The target was a bacterial FHA domain-containing protein: MAARRGASDDFSSEDAAPASGKHLDPTRAGSVKFGLEEAEESGDHAFHEIVTDIFRIGRDPESNLVLKNDTKTSRRHASIKRQGIRYILQDEGSSNGTLVNGAKITGPVDLKIGDTVTIGSREFKFTRNS

The starting antibody Fv, numbered sequentially along each chain, was: VH: QVQLQQSGAELARPGASVKLSCKASGYTFTSFRMNWVKQRTGQGLEWIGEILPKDGYTYYNEKFKGKATLTADKSSSTAYMQLSSLTSEDSAVYFCTRKEPPGGDFGGVLFYWGQGTLVTVSA VL: QAVVTQESALTTSPGETVTLTCRSSTGAITTDDNLNWVQEKPDHLFTGLIGGTTNRIPGVPARFSGSLIGDKAALTITGAQTEDEAIYFCALDVLDEWVFGGGTKLTVL

Modelled complex:
Amino acid sequence: MAARRGASDDFSSEDAAPASGKHLDPTRAGSVKFGLEEAEESGDHAFHEIVTDIFRIGRDPESNLVLKNDTKTSRRHASIKRQGIRYILQDEGSSNGTLVNGAKITGPVDLKIGDTVTIGSREFKFTRNS
Amino acid sequence: QVQLQQSGAELARPGASVKLSCKASGYTFTSFRMNWVKQRTGQGLEWIGEILPKDGYTYYNEKFKGKATLTADKSSSTAYMQLSSLTSEDSAVYFCTRKEPPGGDFGGVLFYWGQGTLVTVSA
Amino acid sequence: QAVVTQESALTTSPGETVTLTCRSSTGAITTDDNLNWVQEKPDHLFTGLIGGTTNRIPGVPARFSGSLIGDKAALTITGAQTEDEAIYFCALDVLDEWVFGGGTKLTVL
Repeated sequence: MAARRGASDDFSSEDAAPASGKHLDPTRAGSVKFGLEEAEESGDHAFHEIVTDIFRIGRDPESNLVLKNDTKTSRRHASIKRQGIRYILQDEGSSNGTLVNGAKITGPVDLKIGDTVTIGSREFKFTRNS
Repeated sequence: QVQLQQSGAELARPGASVKLSCKASGYTFTSFRMNWVKQRTGQGLEWIGEILPKDGYTYYNEKFKGKATLTADKSSSTAYMQLSSLTSEDSAVYFCTRKEPPGGDFGGVLFYWGQGTLVTVSA
Repeated sequence: QAVVTQESALTTSPGETVTLTCRSSTGAITTDDNLNWVQEKPDHLFTGLIGGTTNRIPGVPARFSGSLIGDKAALTITGAQTEDEAIYFCALDVLDEWVFGGGTKLTVL
């Protein structure tokens, strides 16, 4: 399996903008991270942190999580919208659909820790990592 | 009920551009991919491209890159296709068609079609 | 470049069973493919009949069925009616691209 560990082009630079965040408390930053966890062939787990307000998943190289060479994944397959502590998964009209806990979703899904998300041939678990 | 209402026939000269519209009703316009298809008289169908109205993402058949430009106006629930640098090869009927969701009974089918817009390019 | 191939024309009679086929140059069509069957009636009246290779769309008459025969997709009309005279296209969804067959003109005499 040729899994892609993705940073999207949206993350081409460190967030220099924290210096412009007037109400940020830097000592609280990054204490809890939410993302998609995927098992690797080595036995390790890759963690794809959701750091953007809209986190796009697909074969398109401009995706935040790029599923390169996955023939069952659409170019614009799915997205996760971050709204505070809520992470809303939506299928973007993919050819093969997006599964949560084994069932194809038909509308937005509020992801809960431990949910399994299947996109193409890839399977992820929504989790936190700290 | 889902309806796709296309704009009226176009008569154009070679080298001109035309912009066709496809007004959608009866569903949430931003949630479904809109596809465009070309049918020349007595010929089969050619897929031109698709647009996801939610954010304007487009993907084109390579044969139509530079010929067709797809856009969408969320406020009016209308998809558009502009055809540029017209030639006689562009004379055809053009359809919009909605791709159904991959789950459920519809299985990602092109079930709903507009009535077609005739474009005639005459020297 | 995928090429999808159909019979150019078929003739049947009311009450007969007729089968239209659809072949892809990319290999065998399977239940993992999204192969559509679309009907064109006079005056460019298009509607989908079958999606996901075998799934009849709600409201489509039960005489229409989608199946696989060897490497090909098939549309079978069991008990053809005069109103079934139309052009039938198959369309294959290949990774967000649609490839249409040339269409089969069905005549019901």

All structures and binding effects described here were predicted by computation, not measured in a laboratory.

For the first candidate, carrying heavy-chain L52R and Y59F with light-chain L95P, predicted association was disfavored relative to the starting baseline. Heavy-chain Leu52 had grazed target Glu92, heavy-chain Tyr59 had rested on target Arg75, and light-chain Leu95 had lain against target Arg59 and Thr71. No reliable pose emerged to show which change mattered.

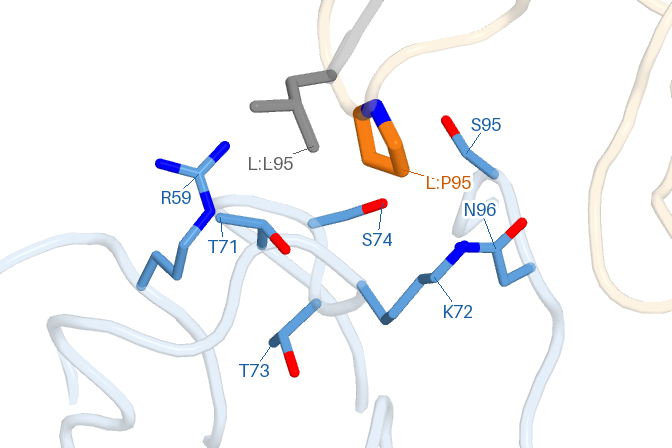
Light-chain L95P is shown near target Arg59 and Thr71, with the old side chain gray, the new one orange and target residues blue. The close-ups each come from a single predicted structure, whose polar contacts are dashed; the text follows the consensus of the predictions, so the two can differ.

As a result of light-chain V94Y, predicted affinity increased, and this became the baseline. Neither residue touched the target steadily, so the benefit may have been indirect. Light-chain Asp33 gained a salt bridge to target Lys72, heavy-chain Lys99 moved its hydrogen bond from target Ser95 to the Gly93 backbone, and light-chain Asp96 lost its bond to target Ser74.

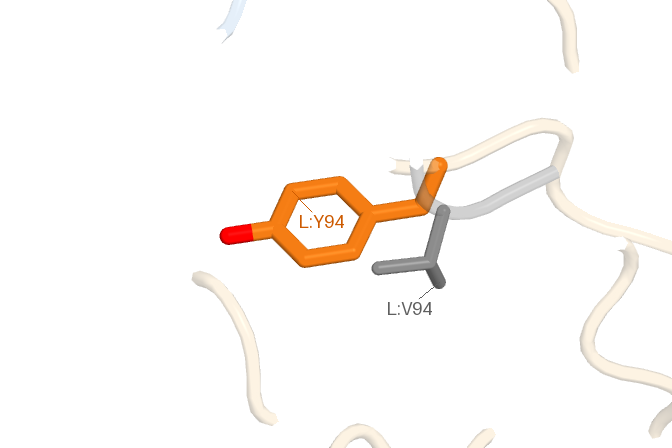
Light-chain V94Y is shown with no target residue close enough to draw.

After heavy-chain Y57F and P102D with light-chain D93F, computed affinity was far lower, and the pose was uncertain. The phenylalanines removed groups suited to the earlier hydrogen bonds, from heavy-chain Tyr57 to target Asp60 and Arg75 and from light-chain Asp93 to target Ser95. Heavy-chain Pro102 had sat against target Asp91, which might repel an aspartate.

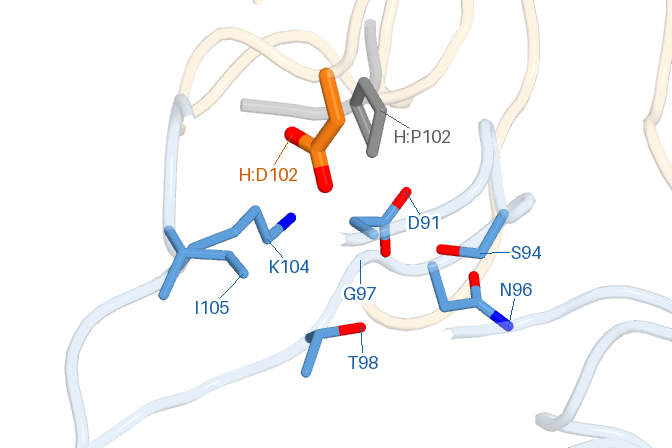
Heavy-chain P102D is laid onto the earlier pose, near target Asp91 and Gly97.

With heavy-chain R33Y and light-chain N34T and D96N, modelled association was strongly disfavored, leaving no dependable pose. Light-chain Asn34 had been marginal, but heavy-chain Arg33 had hydrogen-bonded to the target backbone at Arg76, Glu92 and Gly93, and light-chain Asp96 had formed a salt bridge with target Arg59. Losing either charge could have been costly.

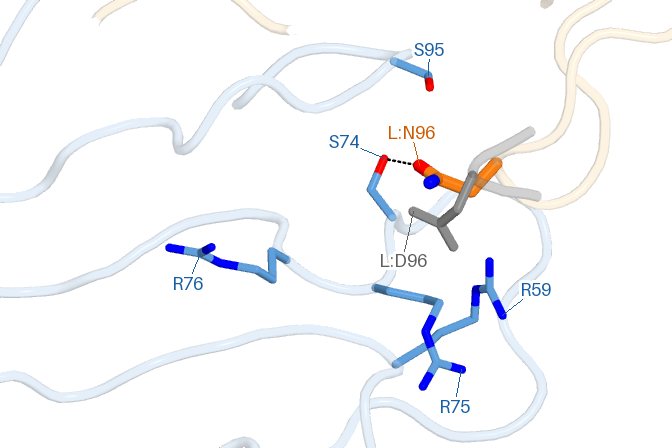
Light-chain D96N is shown with target Arg59, Ser74 and Arg75.

As a result of light-chain D96A alone, predicted affinity fell sharply, and the binder could not be placed reliably. Besides pairing with target Arg59, the aspartate had nestled against Ser74 and hydrogen-bonded to the Arg75 backbone. This basic, polar patch apparently needed a carboxylate, for which a methyl group was no substitute.

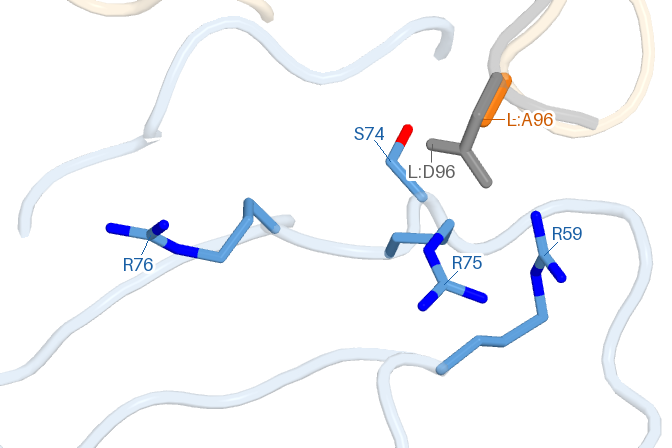
Light-chain D96A is laid onto the earlier pose, beside target Arg59, Ser74 and Arg75.

After heavy-chain Y59F with light-chain N34Q and L95K, expected affinity was far lower, again without a trustworthy pose. Light-chain Leu95 had leaned on target Thr71, and a lysine there may have been repelled by nearby target Arg59, although its effect was not isolated.

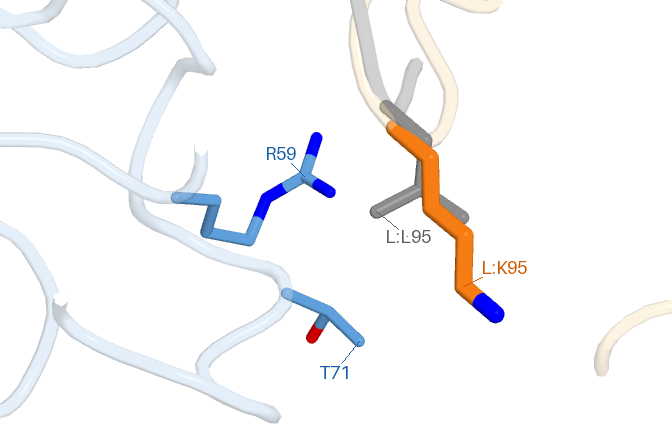
Light-chain L95K is shown with target Arg59 and Thr71.

For the candidate carrying only light-chain N34Q, predicted association was about on par with the baseline, which was retained. Glutamine reached target Ser95 and Asn96, which asparagine had only brushed, and hydrogen-bonded to Asn96 without evident benefit. The preceding loss therefore probably involved the other replacements.

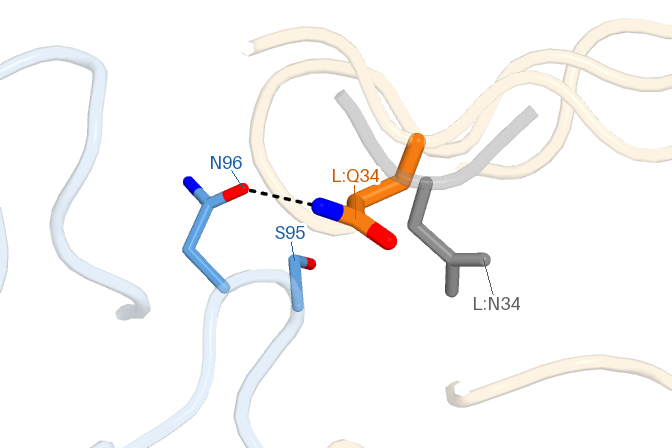
Light-chain N34Q is shown with target Ser95 and Asn96.

As a result of heavy-chain K54E and P102A, computed affinity increased, and both were carried forward. The charge reversal traded a salt bridge with target Glu92 for one with target Lys81, despite leaving like charges close together. The alanine touched target Asn96, whereas proline had met Asp91 and Gly97. Either replacement could have supplied the gain.

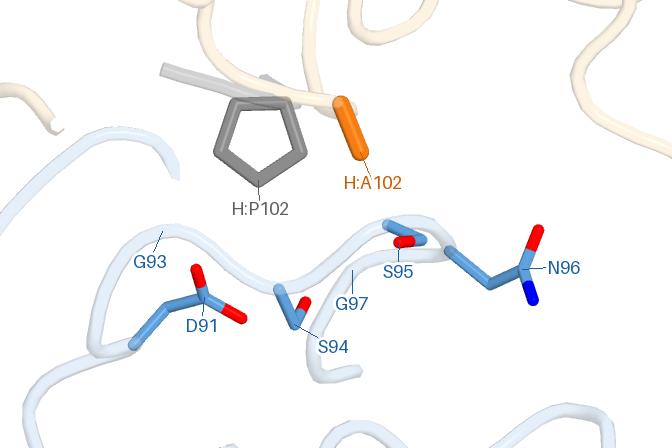
Heavy-chain P102A is shown with target Asp91, Asn96 and Gly97.

After heavy-chain Y59W and G103E with light-chain D93A, predicted affinity was lower. The tryptophan still lay against target Arg75 and the glutamate reached target Thr106, but the alanine gave up the hydrogen bond to target Ser95. The pose shifted, and new backbone hydrogen bonds with target Ser95 and Asn96 apparently did not compensate.

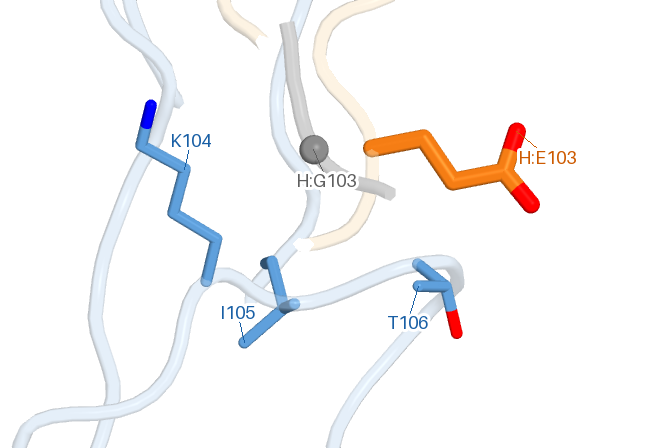
Heavy-chain G103E is shown with target Lys104, Ile105 and Thr106.

For the candidate carrying heavy-chain K99R, modelled association was disfavored. Both residues hydrogen-bonded to target Ser95, so the contacts did not explain the preference for lysine.

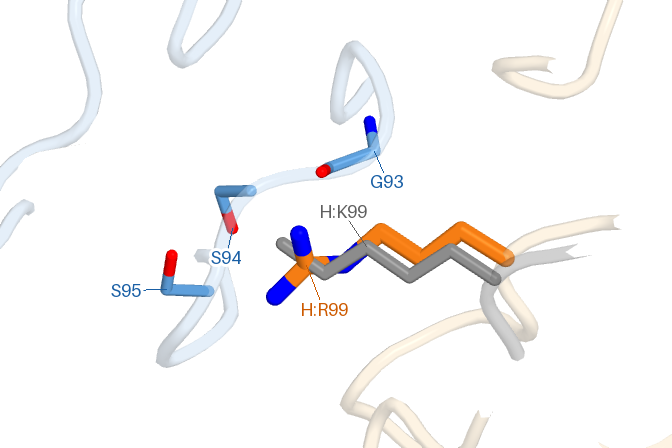
Heavy-chain K99R is shown with target Gly93, Ser94 and Ser95.

As a result of heavy-chain L52N and the reversion A102P, predicted affinity decreased. The asparagine found no stable partner, and the proline returned to target Asp91. In the shifted pose, heavy-chain Arg33 exchanged hydrogen bonds to the target backbone at Arg76 and Gly93 for a salt bridge with Glu92, possibly a poor trade.

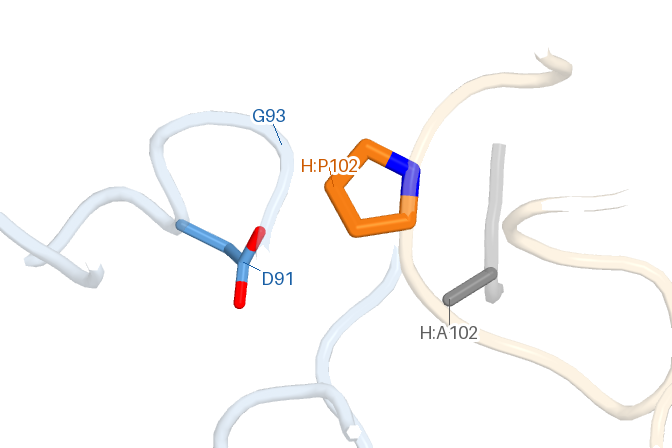
Heavy-chain A102P is shown near target Asp91 and Gly93, with the old binder laid onto the new pose.

After heavy-chain L52K and E54A, computed affinity was far lower. The new lysine paired with target Glu92 but sat near the positive target Arg76, while the alanine abandoned the bridge to target Lys81. Heavy-chain Asp55 also lost a bridge to target Arg56. A more positive loop seemed ill suited to this largely basic surface.

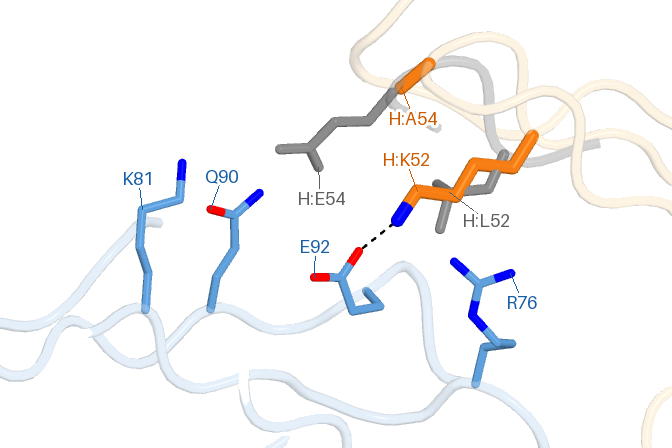
Heavy-chain L52K and E54A are shown with target Arg76, Lys81 and Glu92.

For the candidate carrying light-chain D93P, predicted association was favored, making it the baseline. Proline gave up the hydrogen bond to target Ser95 and fitted against Ser95 and Asn96, while light-chain Asn34 gained hydrogen bonds to both. Similar bonds had accompanied alanine at light-chain position 93 in a losing combination, so the ring's packing or rigidity may have mattered.

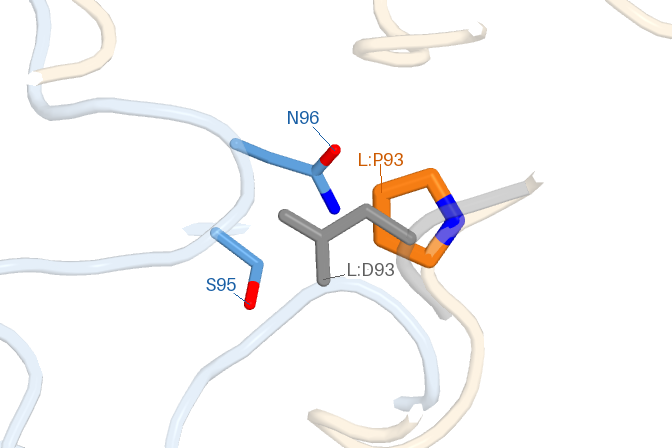
Light-chain D93P is shown near target Ser95 and Asn96, with the old binder laid onto the new pose.

As a result of heavy-chain R33W and G103E with light-chain L95T, expected affinity dropped steeply. The tryptophan lay against target Arg76 and kept arginine's hydrogen bond to the Glu92 backbone, but not that to Gly93. The threonine lost a backbone pairing with target Thr71, and the glutamate again touched target Thr106. Heavy-chain Tyr57 also lost its bond to target Arg75, so weakened hydrogen bonding was a plausible cause.

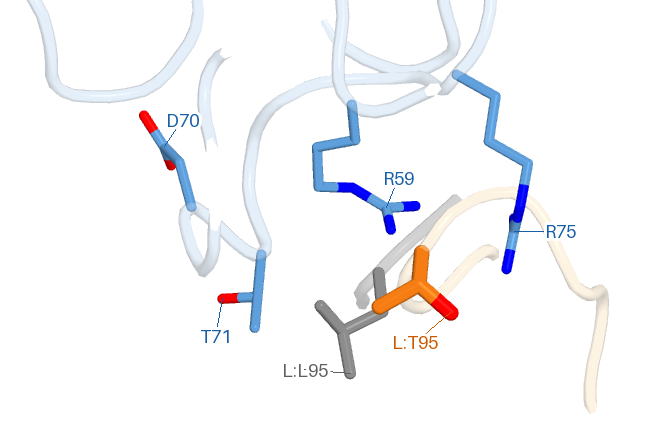
Light-chain L95T is shown with target Arg59, Thr71 and Arg75.

After heavy-chain Y57R, predicted affinity was lower. Arginine still rested on target Arg76, but brought like charges together and lost tyrosine's hydrogen bonds to target Asp60 and Arg75. A neutral ring with a hydroxyl appeared better matched to these mixed charges.

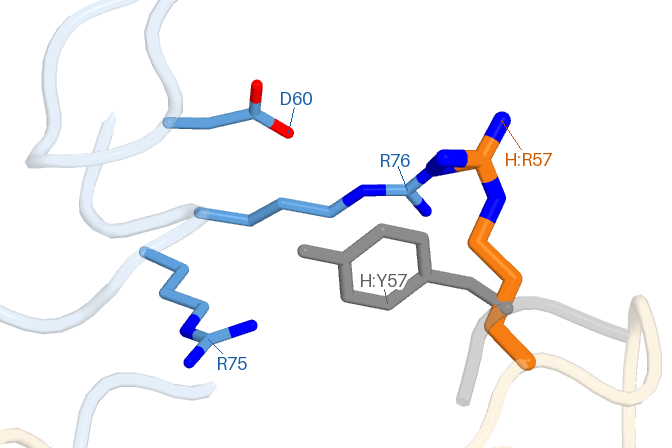
Heavy-chain Y57R is shown with target Asp60, Arg75 and Arg76.

With light-chain T31K, N34S and L95Y, modelled association was favored, and all three entered the baseline. The lysine made no lasting contact, and the serine preserved the hydrogen bonds to target Ser95 and Asn96. The tyrosine kept leucine's contacts with target Arg59 and Thr71 while extending over Asn69 and Asp70. Elsewhere, the backbone of light-chain Asp32 gained a bond to target Lys104.

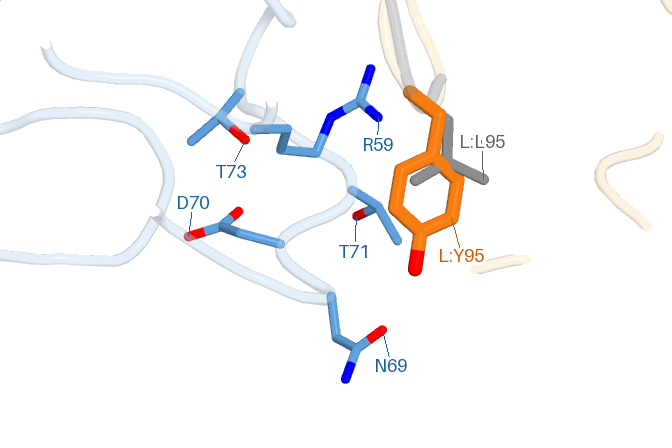
Light-chain L95Y is shown with target Arg59, Asn69, Asp70 and Thr71.

As a result of light-chain Y95I, predicted affinity decreased. Isoleucine stayed against target Arg59 and Thr71, but no longer reached Asn69 and Asp70, and its backbone lost the bond to Arg59. This single replacement suggested that the broad aromatic ring was contributing.

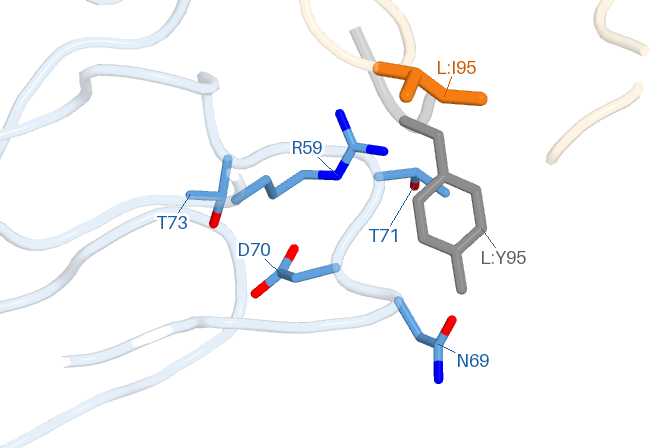
Light-chain Y95I is shown with target Arg59, Asn69, Asp70 and Thr71.

The best design combined heavy-chain K54E and P102A with light-chain T31K, N34S, D93P, V94Y and L95Y. It had a confidently modelled interface and was predicted to bind far better than the start: VH: QVQLQQSGAELARPGASVKLSCKASGYTFTSFRMNWVKQRTGQGLEWIGEILPEDGYTYYNEKFKGKATLTADKSSSTAYMQLSSLTSEDSAVYFCTRKEPAGGDFGGVLFYWGQGTLVTVSA VL: QAVVTQESALTTSPGETVTLTCRSSTGAITKDDSLNWVQEKPDHLFTGLIGGTTNRIPGVPARFSGSLIGDKAALTITGAQTEDEAIYFCALPYYDEWVFGGGTKLTVL

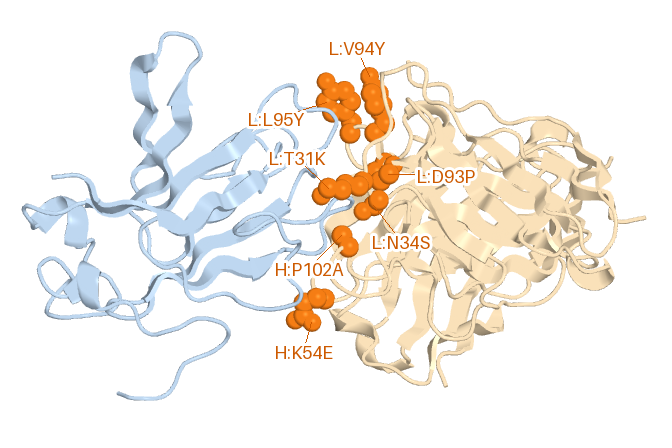
The final complex is shown with the target pale blue, the binder pale orange and the side chains that differ from the start as orange spheres.

On the heavy chain, the predictions favored Arg33 and Lys99 as hydrogen-bond donors to the target's Glu92 to Ser95 stretch, Tyr57 and Tyr59 against target Arg76 and Arg75, and acidic residues at positions 54 and 55 facing basic ones. A small alanine at heavy-chain position 102 was favored alongside Glu54. On the light chain, they favored proline at 93 against target Ser95 and Asn96, tyrosines at 94 and 95 around target Thr71, and Asp33 opposite target Lys72. Keeping light-chain Asp96 was strongly favored, although its final partners were target Ser74 and Ser95 rather than Arg59. The predictions disfavored added positive charge near target Arg76, arginine at heavy-chain position 99, isoleucine in place of light-chain Tyr95, and combinations that put an aromatic ring in place of heavy-chain Arg33.